Scientist: The target is a nucleotidyltransferase from unclassified Eubacteriales: MRVEIIIGGGVESMADGVIELIVTIVEDYAREIRKRENEVAGIYLYGSYAKGVSSSDSDIDVAIVIDRKEVDVFDEQLKYMRYRRKIDTRIEPHIFIKDELSSDIFWGSIKNQLIKIA
The binder to improve is a 71-residue minibinder: QVEVPEELQLIRSDLAIIVAQHGESVKEKVEAHAEKQGVSFEQAATEVLKSKFTEEELRIFLELFFEWLAQ

Predicted structure:
């Protein structure tokens, strides 16, 4: 499934085509995750690609929100890093706990740039 | 046995990202374990992390983690 996102004015036509390709990659990643995980509340693109300021060397920043009480974020990070290996190694997952979002400072800094993938 | 240099580079790249993101949390857990068990920080790091990694991953992670700590 392809998600088309409107990027603010002043971004060149390359940003439109680039974001579509990146969204497709993250959709593939989300499908891989959903095959194995049923406690993921949301999967989002953020960072330079979501903001339309990316370069060919940019990481693909992906926020993964887990809806589970007993979560070891380190173990989850390791697992989601392993899932990206057959998709695209530019993907950089960052794990969030749903019940802790309101107090998570990093989440607060990115929540207005999120593009929901799954 | 690992015969694929590309796979090792991917593993190392993954672990470097994890150290960058989680180094402080790991340090805190290792410090607590070292104090509780009466062992060195290095021994505590091995004990805390060994169940999360293969032997090769653990060696790589510890190398990156100790390098990160020294910065």
């Amino acid at each position: 499934m392809r998600v088309e996102i409107i990027i603010g004015g002043g971004v060149e036509s390359m940003a439109d085509g680039v974001i579509e390709l990146i969204v497709t990659i993250v959709e593939d990643y989300a499908r891989e995750i959903r095959k194995r995980e049923n406690e993921v509340a949301g999967i989002y693109l953020y960072g330079s690609y979501a903001k339309g300021v990316s370069s060919s060397d940019s990481d693909i920043d992906v926020a993964i929100v887990i809806d589970r009480k007993e979560v070891d974020v380190f173990d989850e990070q390791l697992k989601y890093m392993r899932y990206r290996r057959k998709i695209d190694t530019r993907i950089e997952p960052h794990i969030f706990i749903k019940d802790e979002l309101s107090s998570d400072i990093f989440w607060g800094s990115i929540k207005n740039q999120l593009i929901k993938i799954a | 046995q690992v015969e694929v240099p590309e796979e090792l580079q991917l593993i190392r790249s993954d672990l470097a990202i994890i150290v960058a993101q989680h180094g402080e949390s790991v340090k805190e857990k290792v410090e607590a374990h070292a104090e509780k068990q009466g062992v060195s920080f290095e021994q505590a790091a091995t004990e805390v992390l060994k169940s999360k990694f293969t032997e090769e991953e653990l060696r790589i992670f510890l190398e990156l983690f100790f390098e990160w700590l020294a910065q």
What does the site look like?

Colleague: The target offers a mostly helical surface, residues 72 to 85, plus a strand around Glu92 to His94. It mixes greasy side chains (Phe74, Leu78, Met81) with acids (Asp72, Asp75, Glu92) and arginines (Arg82, Arg84, Arg85). The binder lays three helices against it. Structures and verdicts alike are computed, with every call on binding coming from a model's scoring of the interface, not from an experiment.

Scientist: Start in the binder's helix 1. What would Asp14Glu do to binding?

Colleague: It would likely improve, by the prediction. Asp14 packs on the target's Met81 and forms salt bridges with Arg84 and Arg85. Glu14 keeps all of that and also packs on both arginines. The longer acid probably covers them better while keeping its charge. The mutation is carried forward.

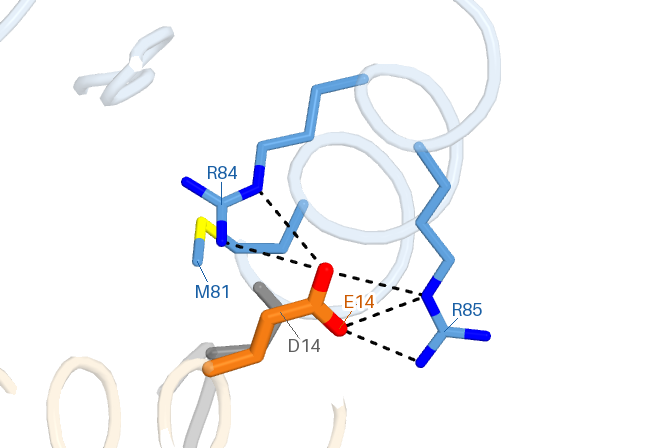
Close-up of Asp14Glu, old side chain gray and new one orange, with the target's Met81, Arg84 and Arg85 in blue. The close-ups each come from a single predicted structure, whose polar contacts are dashed; the description keeps to bonds found in a majority of the models.

Scientist: Now Glu14Lys+Leu15Glu, two neighbours on helix 1. Does the pair cost the binder some of its grip?

Colleague: Yes, the predicted grip loosens badly. Glu14 was bridging Arg84 and Arg85, while Leu15 only grazed the target's Leu78. The model no longer places the variant reliably, so it has no new contacts to read. A likely reason is that Lys14 sets positive charge against two arginines, though the pair can't be split. The working design stays as it was.

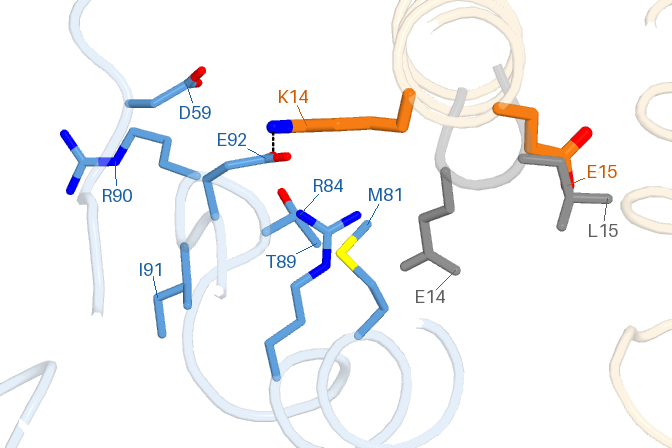
Close-up of Glu14Lys+Leu15Glu, with target residues including Met81, Arg84 and Glu92.

Scientist: Leu10Phe+Phe53Ile changes the start of helix 1 and a loop. Stronger or weaker than the working design?

Colleague: A much weaker binder, as predicted. Leu10 packs on the target's Thr89, and Phe53 on Phe74 and Leu78. With both changed, the docking becomes too uncertain to interpret. Ile53 gives up an aromatic ring that sat on greasy residues, which may matter, but Phe10 could equally be at fault. The pair is dropped.

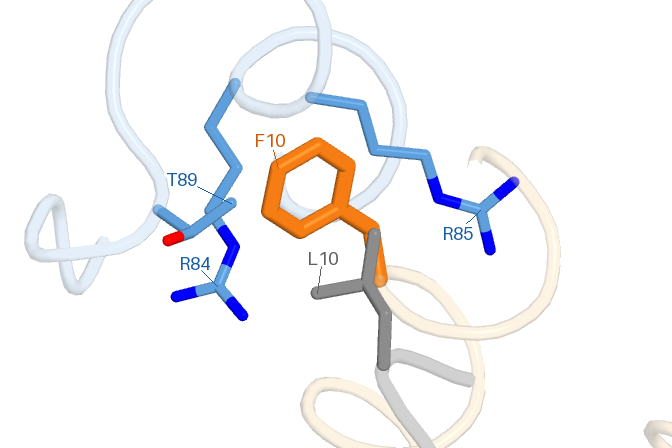
Close-up of Leu10Phe, the variant laid onto the earlier design's pose, with the target's Arg84, Arg85 and Thr89.

Scientist: Lys29Arg+Phe61Tyr touches helix 1 and helix 3. Up, down or flat?

Colleague: Up, in the model's estimate. The contacts look the same before and after: residue 29 bridges the target's Asp72, and residue 61 packs on Phe74. So they don't explain the gain, and neither mutation can claim it. What can be said is that both swaps are conservative, keeping a positive charge and an aromatic ring. Both join the working design.

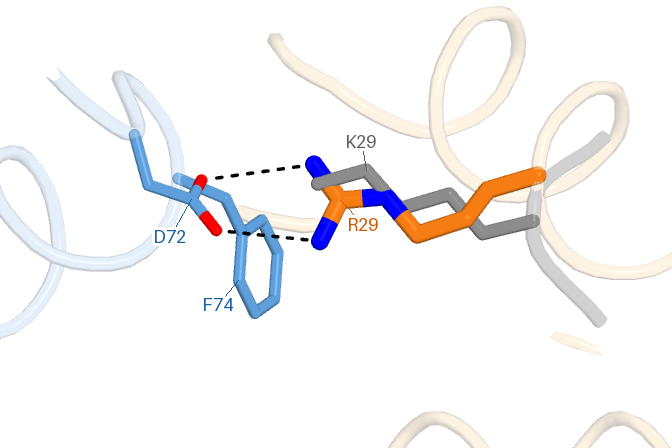
Close-up of Lys29Arg, with the target's Asp72 and Phe74.

Scientist: On helix 2, would Leu49Phe+Lys52Met be expected to raise or lower binding?

Colleague: Lower it, most likely, and by a lot. Leu49 packs on the target's Phe74; Lys52 does too, while also bridging Asp72 and Asp75. The variant has no dependable predicted pose. Met52 cannot pair with those two acids, a plausible cause, but the bulkier Phe49 may share the blame. Neither is kept.

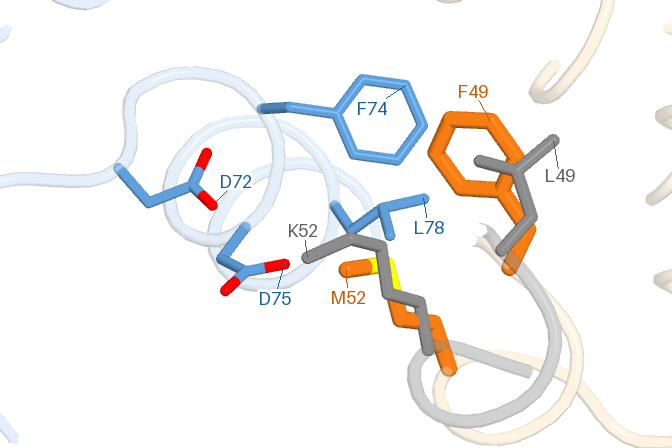
Close-up of Leu49Phe+Lys52Met, with the target's Asp72, Phe74, Asp75 and Leu78.

Scientist: Back on helix 1, is Gln21Ala likely to hurt the interaction?

Colleague: No, it probably stays about the same, on the prediction. Gln21 hydrogen-bonds to the target's Gln77 and Glu92, and Ala21 merely brushes Gln77. Nearby, the binder's Ile18 shifts too, picking up Gln77 but losing Leu78 and Met81. Those hydrogen bonds seem to add little net benefit. With no gain, Gln21 remains.

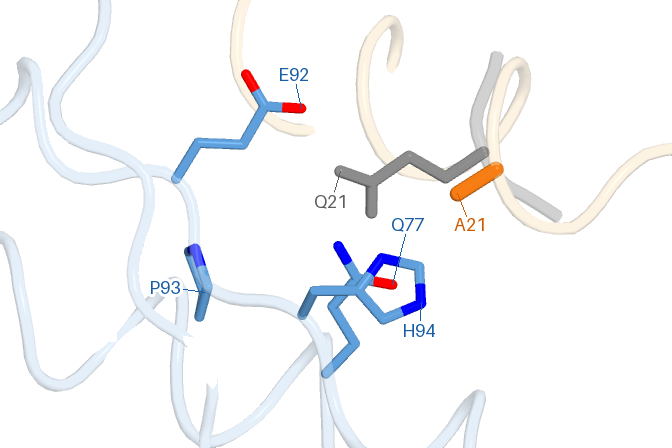
Close-up of Gln21Ala, with the target's Gln77, Glu92, Pro93 and His94.

Scientist: Phe53Tyr+Tyr61Glu alters two aromatics, one in the loop and one on helix 3. Which way does binding go?

Colleague: It would probably weaken, and severely. Phe53 packs on Phe74 and Leu78 of the target, Tyr61 on Phe74. The model cannot settle on a pose for the double mutant. Glu61 puts a charge where a ring met a ring, a reasonable suspect, though Tyr53 isn't cleared. The working design is unchanged.

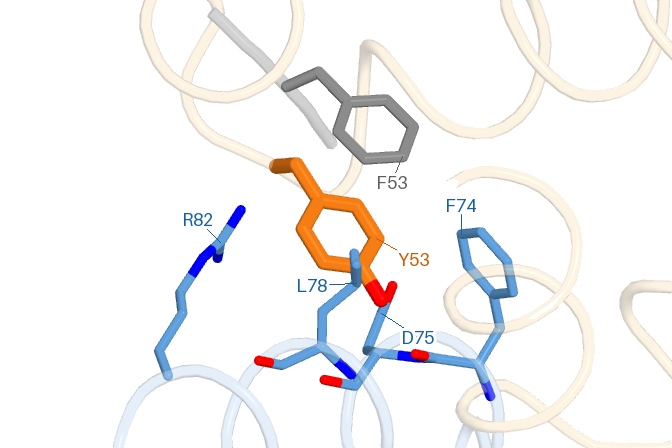
Close-up of Phe53Tyr, the variant laid onto the earlier design's pose, with the target's Phe74, Asp75, Leu78 and Arg82.

Scientist: And Ile17Leu+Tyr61Leu, on helices 1 and 3?

Colleague: Predicted to be a far weaker binder. Ile17 packs on the target's Met81 and Glu92, and Tyr61 on Phe74. The new interface can't be read with any confidence. Leu61 is greasy but not aromatic, so losing the ring may be what hurts; the change of shape at 17 is the other candidate. Both are set aside.

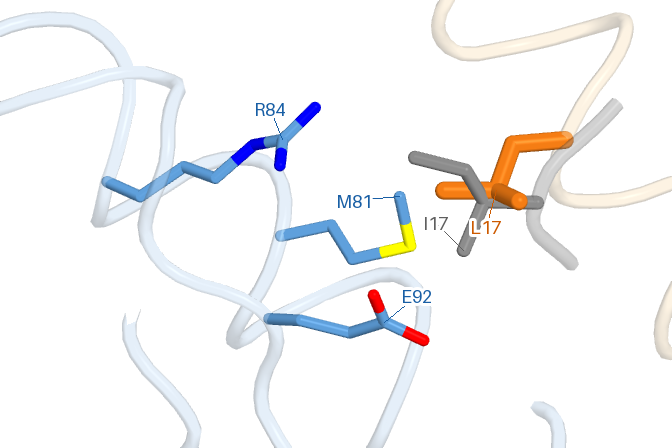
Close-up of Ile17Leu, with the target's Met81, Arg84 and Glu92.

Scientist: Take Lys52 alone, then. Could Lys52Glu cost the binder some of its grip?

Colleague: Yes, much of it, according to the model. Lys52 bridges the target's Asp72 and Asp75 and packs on Phe74; with Glu52, no trustworthy pose remains. The inference is simple: an acid facing two acids repels them. This is a single mutation, so the loss belongs to position 52. Lys52 stays.

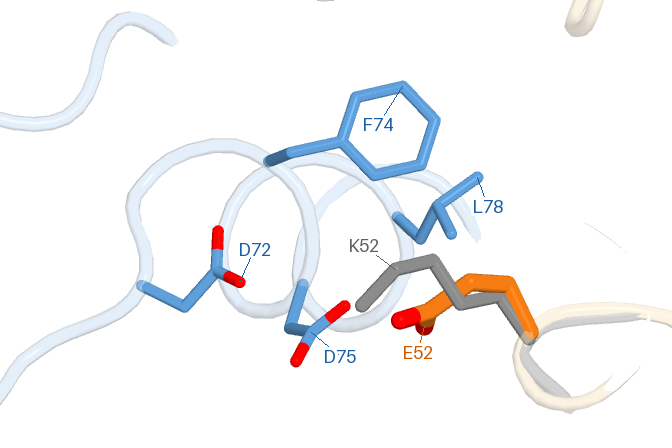
Close-up of Lys52Glu, with the target's Asp72, Phe74, Asp75 and Leu78.

Scientist: What about the shorter acid, Lys52Asp?

Colleague: Down, and again steeply, by the prediction. The same salt bridges to Asp72 and Asp75 are at stake, and again the predicted complex is too unsure to show what replaces them. Asp52 carries the same unfavourable charge as Glu52, so its smaller size evidently offers no rescue. Lys52 is retained.

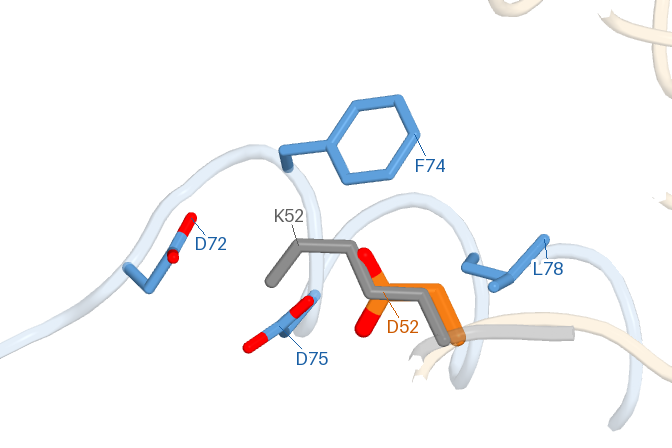
Close-up of Lys52Asp, with the target's Asp72, Phe74, Asp75 and Leu78.

Scientist: Glu14Tyr+Gln21Phe places two aromatics on helix 1. Would that raise or lower binding?

Colleague: Lower it greatly, most likely. Glu14 packs on Met81 and bridges the target's Arg84 and Arg85; Gln21 hydrogen-bonds to Gln77 and Glu92. The model loses its confident placement. Tyr14 lacks the negative charge that answered the arginines, which probably contributes, but the effect of Phe21 can't be separated. The pair goes no further.

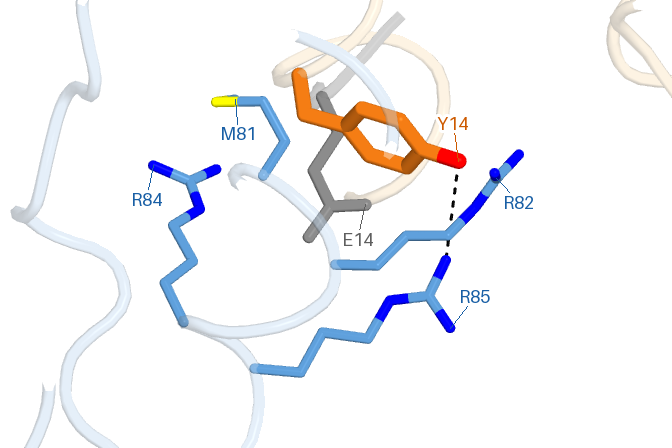
Close-up of Glu14Tyr, with the target's Met81, Arg82, Arg84 and Arg85.

Scientist: Ile18 sits mid-helix 1. What happens with Ile18Tyr?

Colleague: The modelled binding drops sharply. Ile18 packs on the target's Phe74, Leu78 and Met81, a wholly greasy patch. Tyr18 yields no pose worth interpreting. A larger, more polar side chain probably doesn't fit where Ile18 did, and here the mutation stands alone. Ile18 is kept.

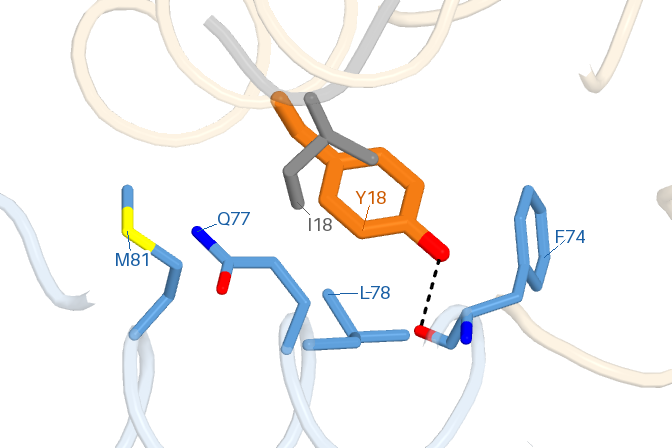
Close-up of Ile18Tyr, with the target's Phe74, Gln77, Leu78 and Met81.

Scientist: One more at 52: is Lys52His likely to hurt?

Colleague: Yes, it likely does, though less drastically than the acids. This time the pose is readable. His52 still packs on the target's Phe74 and hydrogen-bonds to Asp75, but the salt bridges to Asp72 and Asp75 are gone. Histidine is mostly uncharged at neutral pH, so it is probably a weaker partner for two acids. Lys52 holds its place.

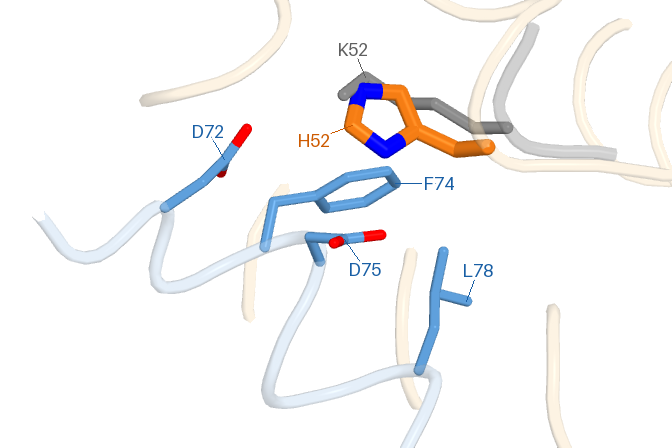
Close-up of Lys52His, with the target's Asp72, Phe74, Asp75 and Leu78.

Scientist: Ala20, on helix 1, has no steady contact with the target. Does Ala20Arg change anything?

Colleague: It makes a stronger binder, the model predicts. Arg20 forms a salt bridge with the target's Glu92, where Ala20 made no lasting contact. Opposite charges meeting at a formerly idle position is the likely reason. The mutation enters the working design.

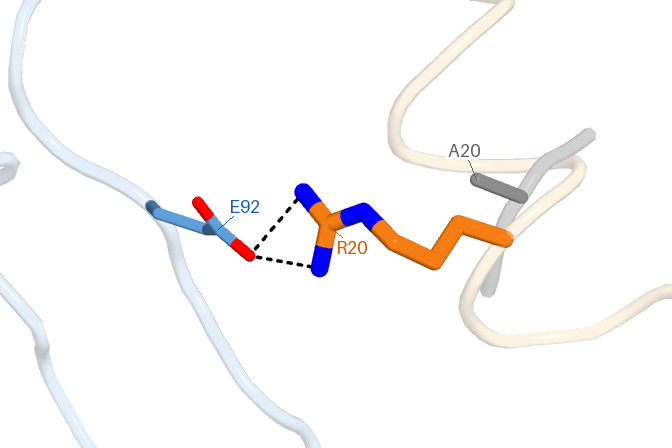
Close-up of Ala20Arg, with the target's Glu92.

Scientist: Next, Ser13Gln+Gln21Leu, both on helix 1. Is the grip affected?

Colleague: It tightens, by the prediction. Gln21 hydrogen-bonds to the target's Gln77 and Glu92 and to the backbone of Pro93; Leu21 gives these up and packs on His94. Ser13 only skimmed Arg84, and Gln13 has no steady contact. The greasy contact at 21 may outweigh the lost polar ones, but the two mutations weren't separated. Both are carried forward.

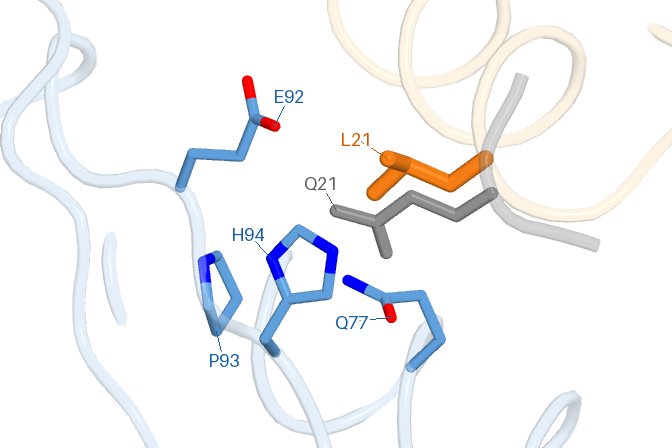
Close-up of Gln21Leu, with the target's Gln77, Glu92, Pro93 and His94.

Scientist: Glu14Asp+Tyr61Phe returns both positions to their starting residues. Up, down or flat?

Colleague: Down, the model expects. Glu14 currently packs on Met81 and Arg85 and bridges Arg85. Asp14 bridges both Arg84 and Arg85 but packs only on Met81, while Phe61 still packs on Phe74. The contacts give no clear reason. Asp14Glu helped on its own earlier, which fits, yet Phe61 may contribute. The working design stands.

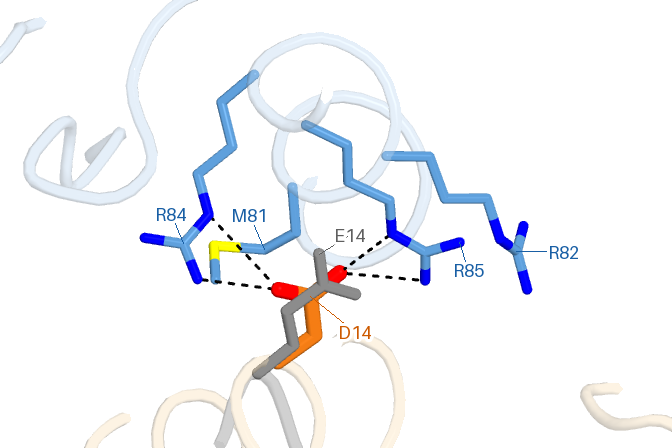
Close-up of Glu14Asp, with the target's Met81, Arg82, Arg84 and Arg85.

Scientist: Ile11Val, also on helix 1: stronger or weaker?

Colleague: Neither; it is predicted to bind equivalently. Ile11 has no steady contact with the target, and Val11 just grazes Arg85. A small greasy-for-greasy swap at the margin plausibly changes little. Ile11 remains.

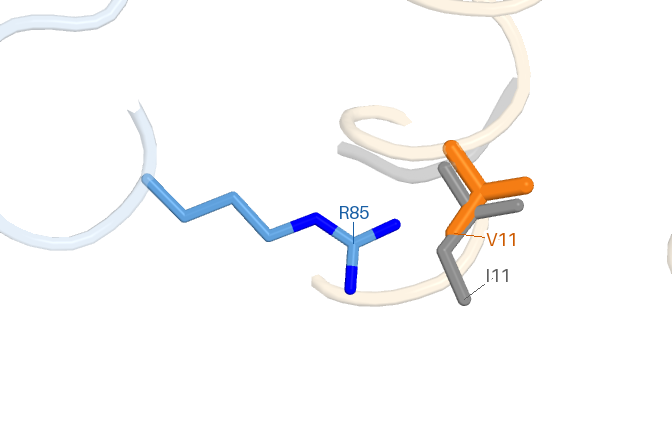
Close-up of Ile11Val, with the target's Arg85.

Scientist: And if Arg29Glu+Leu49Asn were introduced, on helices 1 and 2?

Colleague: Binding would probably weaken dramatically. Arg29 loses its salt bridge to the target's Asp72, and Leu49 its packing on Phe74; neither replacement makes a steady contact. Ile18 also trades Met81 for Gln77. Glu29 facing an acid, and polar Asn49 near Phe74, both look unfavourable, but their shares are unknown. Neither is adopted.

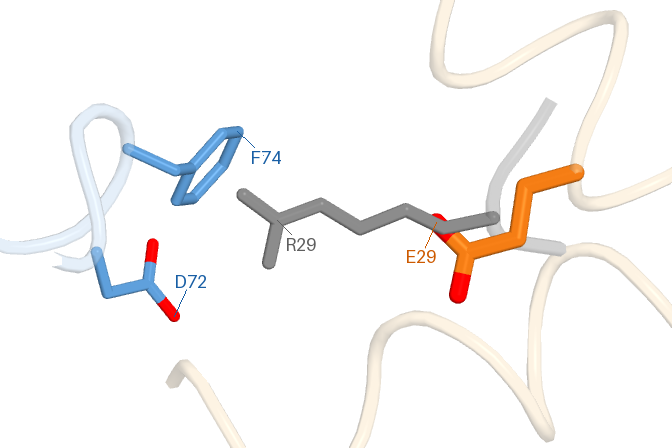
Close-up of Arg29Glu, with the target's Asp72 and Phe74.

Scientist: So which design comes out on top?

Colleague: The one carrying Ser13Gln, Asp14Glu, Ala20Arg, Gln21Leu, Lys29Arg and Phe61Tyr. It is predicted to bind far better than the start, with a confident modelled interface: QVEVPEELQLIRQELAIIVRLHGESVKERVEAHAEKQGVSFEQAATEVLKSKFTEEELRIYLELFFEWLAQ

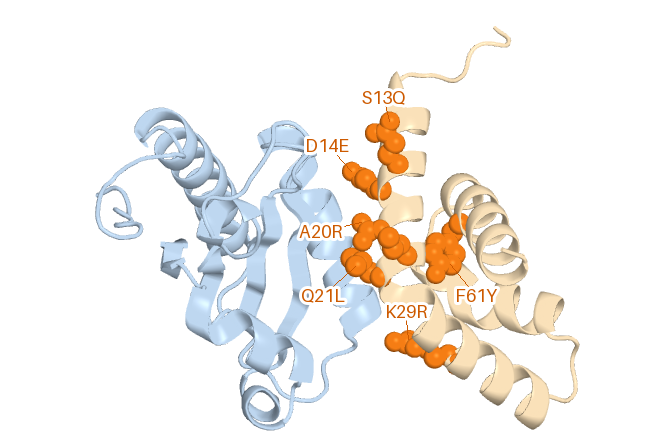
The whole final complex, target pale blue and binder pale orange, with the side chains that differ from the start as orange spheres.

Scientist: What does this target want from a binder?

Colleague: The predictions favor charges that oppose the target's. Position 52 is the clearest: lysine answers Asp72 and Asp75, and Glu, Asp and His each lose on their own. Position 14 wants an acid for Arg84 and Arg85, with Glu favored over Asp; Lys and Tyr failed there, but only in pairs. Arg20 gains by reaching Glu92. At 29, keep a positive charge for Asp72; Arg came in with a winning pair, and Glu fell with a losing one.

Around Phe74, Leu78 and Met81, the predictions favor well-fitted greasy side chains. Ile18 should stay, since Tyr alone ruins it. Ile17, Leu49 and Phe53 also look worth keeping, though their replacements were only tried in pairs. Position 61 seems to want an aromatic, Tyr perhaps over Phe, with the same caution. At 21, Ala is neutral and Leu came with a gain, while Phe came with a loss.

What to avoid is acid near Asp72 and Asp75, or positive charge near Arg84 and Arg85. His22, Val26 and Glu57 also touch the target, but no replacement was tried there, so their needs remain open.